User: The target is ferrous iron transport protein A from Clostridia, and the binder is a nanobody; residues are numbered sequentially along each chain as shown.
Target: MPLSMVNAGQEVILKKINWGPKMKKRLQDMGLTPGVKLSVISSNTNGAFIINVRGSRLVLGGVVTQQILVDVA
Starting nanobody: QVQLQESGGGLVQAGGSLRLSCTASGRTSSIFLMGWFRQAPGKDREFVAAIVWSSGLTDNAGSVKGRFTISRDNAKNTVYLQMNSLKPEDTAVYYCAADTDAVVRLYDDLDYWGQGTQVTVSS

Co-folded model of the target and the binder:
């Protein structure tokens, strides 16, 4: 499912990034690689997400999260 | 180009409160996120709090959760850090920072930084 649909407090596993090569590389360089476990720290109705991955906090715009596919942990 | 100016630092007794302000100028319509970081002498700079500009979504470091609150005033291009129940270990230079990118790692260098304001908490 898209990361944009994950509720705060949930843990998920990154499956695939459906962005173009520039954004995909950028997200992977920040630790969003296939198989990584991540948790949603907070999100709101305007779609922005704060996540924890590999001990780092990332802030992602809501559009960004729509094309990041995850599975339940 | 975004310029950031902090204010509100100073000396306060333990258990006291301070409110820091940071005003942005320049190309402020492009700001995605603003936040506060701090650096104590001899230590690495650490994340304190952040707010997503358009949505109001916030995050706080665990060490300040429940004591510090970040907020914003979009009309004034200003973010605030309300610091309550201050402890001597909160003593540091506090930096305002901002980023215009919709993908941000909170523990890394942001694109724009203020000059810093000293906060000193006496016991």
């Amino acid at each position: 499912m898209p990361l944009s649909m994950v509720n705060a407090g949930q843990e998920v596993i990154l499956k695939k990034i459906n962005w173009g090569p520039k954004m995909k590389k950028r997200l992977q360089d920040m630790g969003l690689t296939p198989g990584v476990k991540l948790s949603v720290i907070s999100s709101n109705t305007n779609g922005a997400f704060i996540i924890n991955v590999r001990g780092s906090r990332l802030v992602l715009g809501g559009v960004v999260t729509q094309q990041i596919l995850v599975d339940v942990a | 180009q975004v310029q950031l100016q902090e204010s509100g630092g100073g000396l306060v007794q333990a258990g006291g409160s301070l409110r820091l302000s940071c005003t942005a100028s320049g190309r402020t319509s492009s700001i995605f996120l603003m936040g506060w970081f701090r650096q104590a002498p001899g230590k690495d700079r650490e994340f304190v709090a952040a707010i997503v500009w358009s949505s109001g979504l916030t995050d706080n470091a665990g060490s300040v959760k429940g004591r510090f609150t970040i907020s914003r005033d979009n009309a004034k291009n200003t973010v605030y850090l309300q610091m309550n129940s201050l402890k001597p270990e909160d003593t540091a230079v506090y930096y305002c920072a901002a980023d215009t990118d919709a993908v941000v790692r909170l523990y890394d260098d942001l694109d724009y930084w203020g000059q810093g304001t000293q906060v000193t908490v006496s016991s």
Every structure and effect here comes from a structure prediction model, and none has been confirmed by experiment. Would you be able to tell me whether V104D damages the interface between this binder and the target?

Expert: Yes, binding is predicted to suffer, so the parent stays as it is. V104 sits in CDR3, where its backbone pairs with the backbone of the target's V59. With D104 the model no longer settles on a reliable pose, so there are no new contacts to read. A likely reason is that the swap puts a negative charge beside a greasy stretch of the target, with nothing there to balance it.

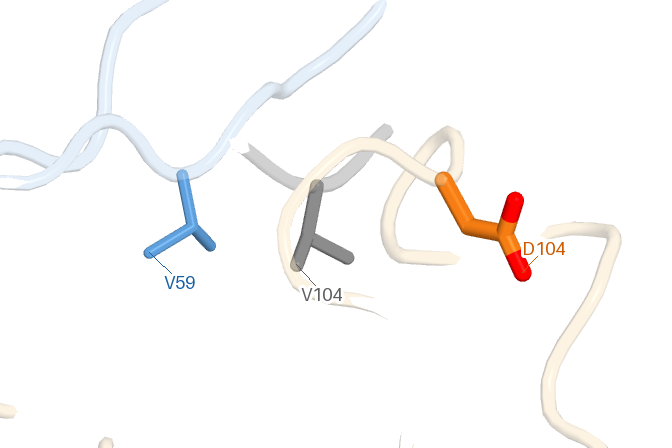
Close-up of V104D, with the old side chain in gray, the new one in orange and the target's V59 in blue. Dashes in these pictures mark polar contacts in a single prediction; the text counts only contacts that most of the models share.

User: Is binding to the target preserved in the S54A mutant?

Expert: Essentially preserved, by the model's estimate, though with no gain to carry forward. S54 is in CDR2, at the rim of the interface, and in the parent it only just reaches the target's N46. A54 has no lasting contact at all. Removing one hydroxyl that was doing little probably costs little.

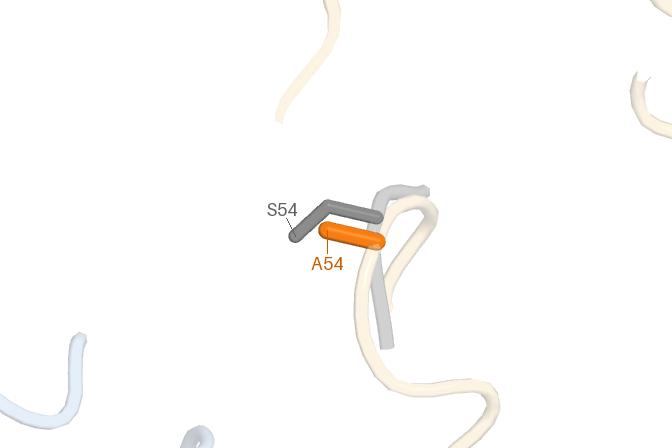
Close-up of S54A, with no target residue near enough to be drawn.

User: Does the L57Q mutant retain less affinity for the target than the parent?

Expert: No, it is predicted to hold far more, and Q57 becomes part of the parent. L57, in CDR2, lies against the target's S42, S43, N44, A48, F49 and I50. Q57 touches fewer residues, keeping N44 and A48, but its side chain hydrogen-bonds to S42 and to the backbone of A48. The gain comes despite two losses nearby: the backbone hydrogen bond from S55 to N44, and Y107's contact with R57. The inference is that a polar side chain suits this serine- and asparagine-rich edge better than a greasy one.

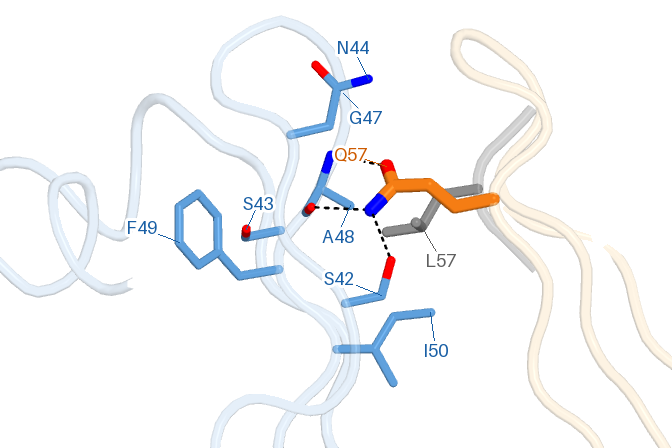
Close-up of L57Q beside the target's S42, S43, N44, G47, A48, F49 and I50.

User: Estimate whether L106F improves, impairs or maintains binding.

Expert: It likely impairs it, so L106 stays. This CDR3 residue pairs backbone to backbone with the target's R57, and its side chain rests on R57 and V59. F106 keeps all of that in the model, and R105 even picks up contact with M30, including a hydrogen bond to its backbone. The contacts therefore don't explain the loss. Perhaps the bulkier aromatic ring fits less comfortably, but that is a guess.

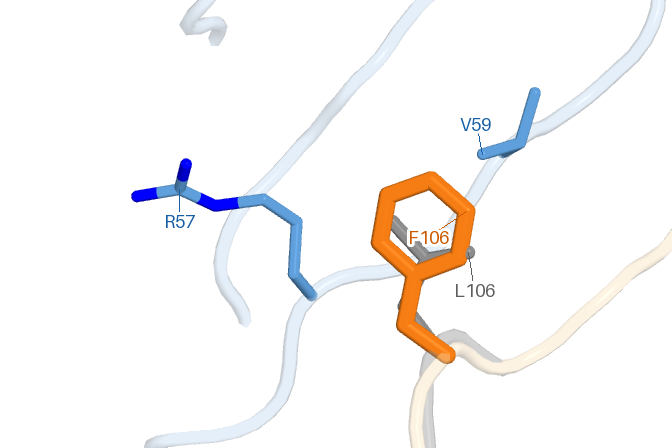
Close-up of L106F with the target's R57 and V59.

User: How should the L106I mutant be ranked against the parent in binding the target?

Expert: Below it, according to the prediction, and L106 stays again. I106 has the same backbone pairing with R57 and the same contact with R57 and V59, while Y107 regains its touch on R57. Once more the contacts offer no reason. Isoleucine is as greasy as leucine and about the same size, so the position may be sensitive to side-chain shape.

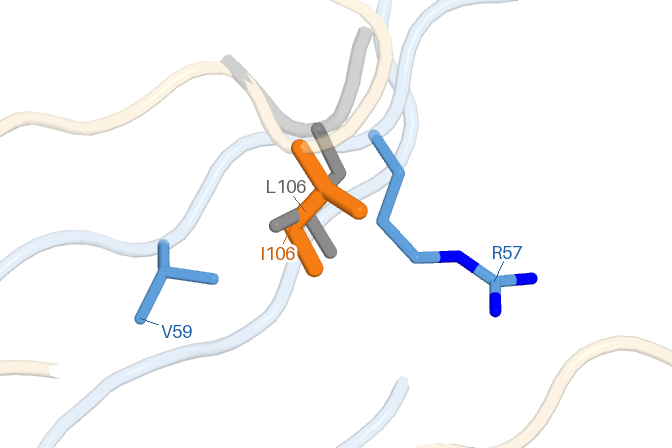
Close-up of L106I with the target's R57 and V59.

User: Would you be able to tell me whether Q57A + V104Y + R105H + L106Y damages the interface?

Expert: Yes, binding is expected to suffer badly, and none of the four swaps is kept. In the parent, Q57 hydrogen-bonds to S42 and to A48's backbone, V104 and L106 pair with the backbones of V59 and R57, and R105 lies against L58. The mutant has no reliable pose, so what replaces these contacts is unknown. A57 is too short and nonpolar to replace glutamine's hydrogen bonds, which may contribute, but the blame can't be divided among four simultaneous changes.

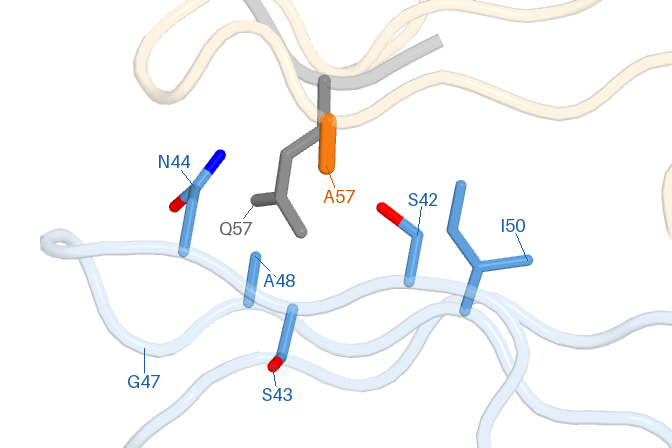
Close-up of Q57A, from the four-swap mutant, near the target's S42, S43, N44, G47, A48 and I50.

User: Is binding to the target preserved in the S55Q mutant?

Expert: No, the model has it reduced, and S55 stays. This CDR2 serine makes only light contact with the target's N44, G47 and A48. Q55 settles against G47, but its neighbor Q57 loses the hydrogen bond to S42 and touches S43 instead. The longer side chain probably disturbs a more valuable contact next door.

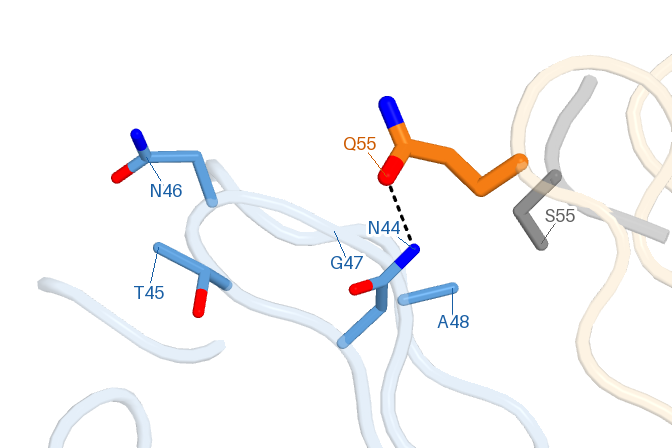
Close-up of S55Q with the target's N44, T45, N46, G47 and A48.

User: Does the L33E mutant retain less affinity for the target than the parent?

Expert: Yes, far less, if the prediction holds, so L33 is retained. L33, in CDR1, rests on the target's V59, one greasy side chain against another. E33 leaves the model without a dependable pose. Placing a negative charge against a valine, with no positive partner evident, is the probable problem.

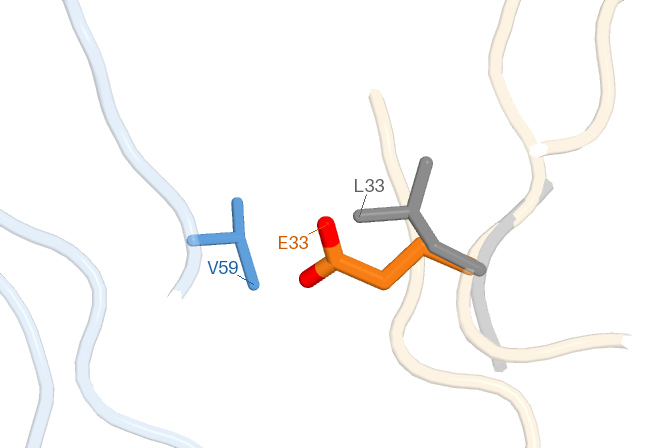
Close-up of L33E, laid onto the earlier design's pose, with the target's V59.

User: Estimate whether F32Y + L33A + Q57F + A102G improves, impairs or maintains binding.

Expert: It likely impairs binding severely, and the parent is unchanged. The swaps touch three loops. In CDR1, F32 covers A48, V59 and G61, and L33 rests on V59. In CDR2, Q57 makes its hydrogen bonds to S42 and A48. In CDR3, A102 pairs with the backbone of G61. No trustworthy pose emerges for the mutant. Several greasy and polar contacts are put at risk together, and this result can't say which swap matters most.

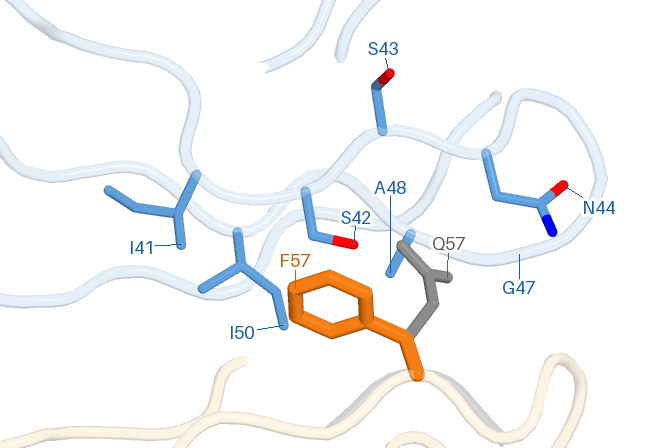
Close-up of Q57F, from the four-swap mutant laid onto the earlier design's pose, near the target's I41, S42, S43, N44, G47, A48 and I50.

User: How should the D59M mutant be ranked against the parent?

Expert: Below it, on the model's estimate, and D59 remains. This CDR2 aspartate forms a salt bridge with the target's R57 and also touches I50. M59 still reaches I50 and adds V59, but it has no charge to offer the arginine. Losing that charge pairing is the likely cost, and the extra greasy contact doesn't appear to make up for it.

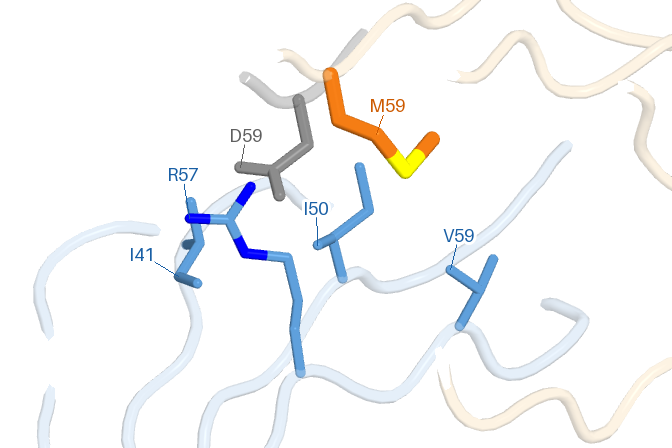
Close-up of D59M with the target's I41, I50, R57 and V59.

User: Would you be able to tell me whether V104H damages the interface?

Expert: Yes, the predicted harm is large, so V104 stays. H104 keeps the backbone pairing with V59, so that bond alone isn't enough. Around it, F32 loses A48, L33 loses V59 and D59 loses I50, while R105 gains M30. A larger, more polar side chain seems to unsettle the neighboring loops.

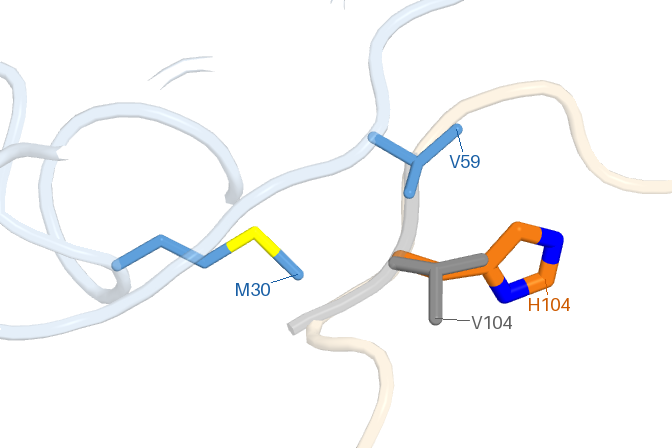
Close-up of V104H with the target's M30 and V59.

User: Is binding to the target preserved in the V104F mutant?

Expert: No, it is sharply reduced in the prediction, and valine holds its place. F104 lies against V59, but the backbone pairing with that residue is gone; Y107 regains contact with R57. Phenylalanine is nonpolar, so polarity can't be the trouble here. Its bulk probably is.

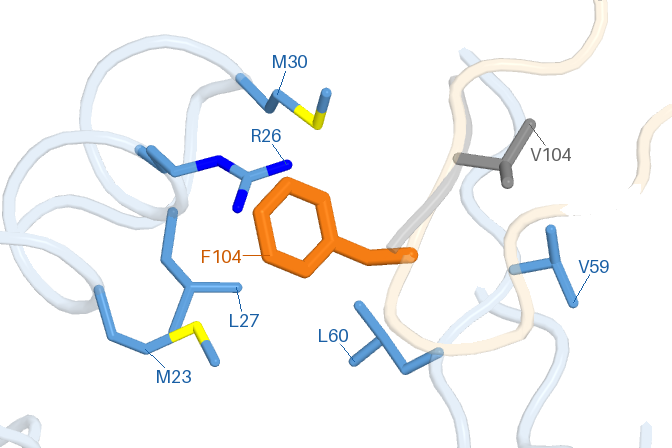
Close-up of V104F with the target's M23, R26, L27, M30, V59 and L60.

User: Does the A102I mutant retain less affinity for the target than the parent?

Expert: No, it is predicted to hold more, and I102 joins Q57 in the parent. A102, in CDR3, pairs with G61 through its backbone, and its small side chain makes no listed contact. I102 keeps the pairing and also reaches V64. The added greasy contact is the likely source of the gain.

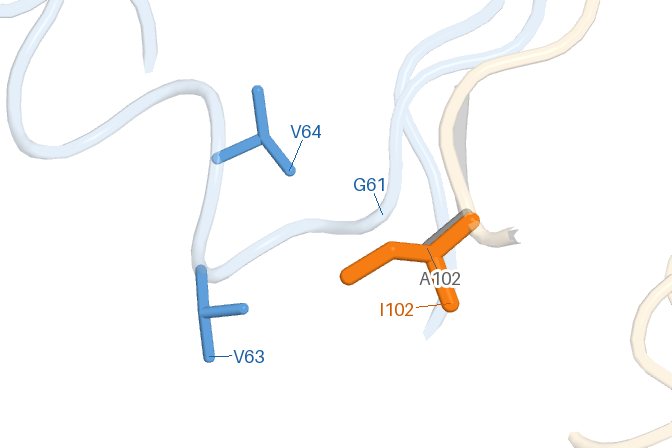
Close-up of A102I with the target's G61, V63 and V64.

User: Estimate whether Q57F, this time alone, improves, impairs or maintains binding.

Expert: It likely impairs binding, and by a wide margin, so Q57 stays. F57 touches only S43, giving up N44, A48 and both side-chain hydrogen bonds, to S42 and to A48's backbone. An aromatic ring can't replace those bonds, which is probably why it fares so poorly at this polar edge.

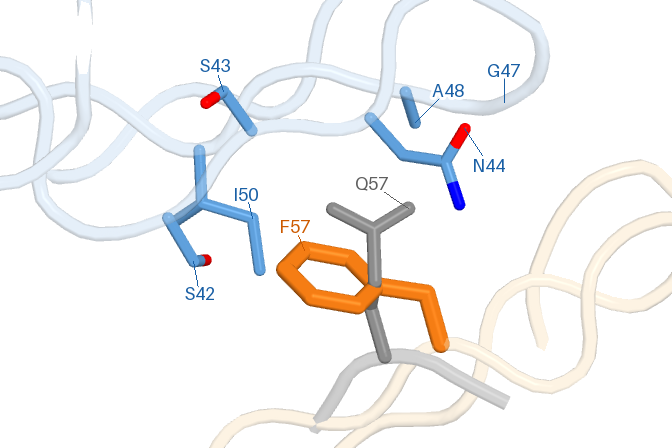
Close-up of Q57F with the target's S42, S43, N44, G47, A48 and I50.

User: How should I102M + V103M + Y107D + L110H be ranked against the parent?

Expert: Above it, the model suggests, and all four swaps are carried forward. M102 keeps the backbone pairing with G61 and lies against G61 and V63 rather than V64. V103 fills a greasy patch formed by M23, L27, M30, L60 and V64; M103 covers the same patch and adds R26, though the backbone hydrogen bond to R26 is lost. Y107 touches S56 and R57, whereas D107 hydrogen-bonds to S56. Position 110 has no steady target contact before or after. Long, flexible methionines plausibly suit the greasy patch, but the gain belongs to the set and can't be assigned to any one swap.

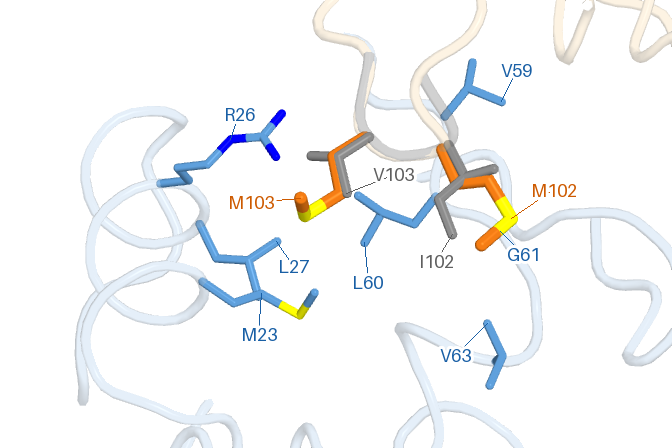
Close-up of V103M and I102M with the target's M23, R26, L27, V59, L60, G61 and V63.

User: Would you be able to tell me whether F32Y + D101S + M102Q + L106M damages the interface?

Expert: Yes, binding is predicted to suffer, and none of these swaps is kept. F32 trades its contacts with A48, V59 and G61 for a hydrogen bond from Y32 to G47's backbone. D101 has a salt bridge with R26, and S101 manages only a hydrogen bond. Q102 keeps G61 but loses V63, and M106 keeps R57 but loses V59. The shared pattern is less greasy contact and one fewer charge pairing, which may explain the drop without showing which swap drives it.

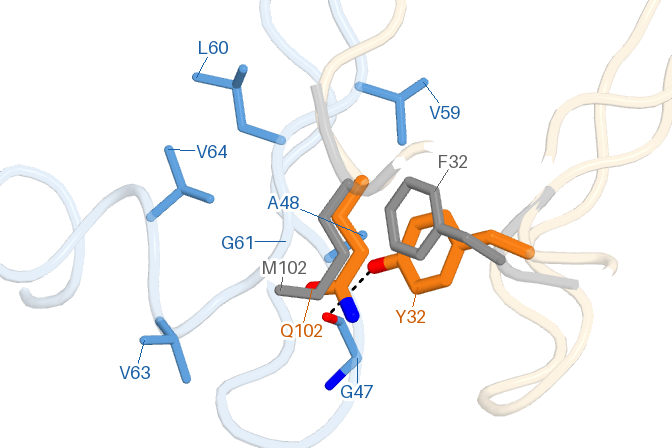
Close-up of M102Q and F32Y with the target's G47, A48, V59, L60, G61, V63 and V64.

User: Which design is best overall, and what does this target want from a binder?

Expert: The best is the parent that came out of I102M + V103M + Y107D + L110H. It differs from the starting nanobody by L57Q, A102M, V103M, Y107D and L110H, and is predicted to bind far better.
Best design: QVQLQESGGGLVQAGGSLRLSCTASGRTSSIFLMGWFRQAPGKDREFVAAIVWSSGQTDNAGSVKGRFTISRDNAKNTVYLQMNSLKPEDTAVYYCAADTDMMVRLDDDHDYWGQGTQVTVSS

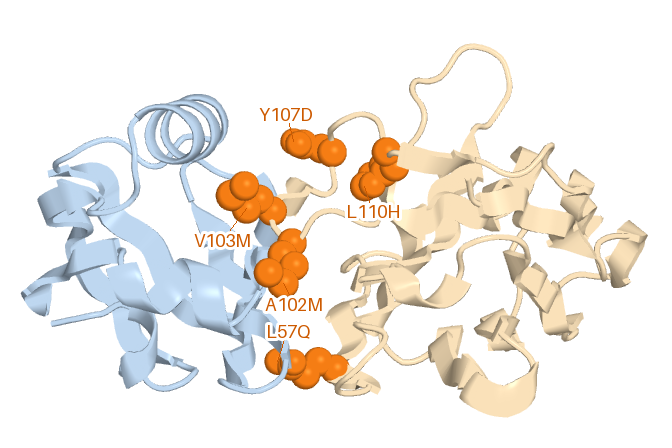
The whole final complex, with the target in pale blue, the binder in pale orange and the side chains that differ from the start as orange spheres.

The predictions favor a CDR3 whose backbone pairs with the target's G61, V59 and R57 through positions 102, 104 and 106. Position 102 gains from a nonpolar side chain larger than alanine. Position 103 wants a greasy one to cover M23, L27, M30, L60 and V64; methionine there is promising but was tried only within a group. Position 104 should stay valine: aspartate, histidine and phenylalanine each lose on their own. Leucine is the best choice seen at 106, for reasons the contacts don't reveal.

In CDR2, position 57 wants glutamine, whose side chain can hydrogen-bond at the polar edge around S42 and A48; leucine and phenylalanine both do far worse. D59 should keep its negative charge for R57, and S55 should stay small, while S54 tolerates alanine. In CDR1, L33 should not become charged. Keeping F32, and an acid at 101 facing R26, looks sensible, but the evidence comes only from grouped swaps. The same doubt covers D107 and H110.

Above all, avoid unpaired charge against the greasy surface, bulk at 104, and trading away the hydrogen bonds at 57 or the salt bridge at 59 for greasy contact.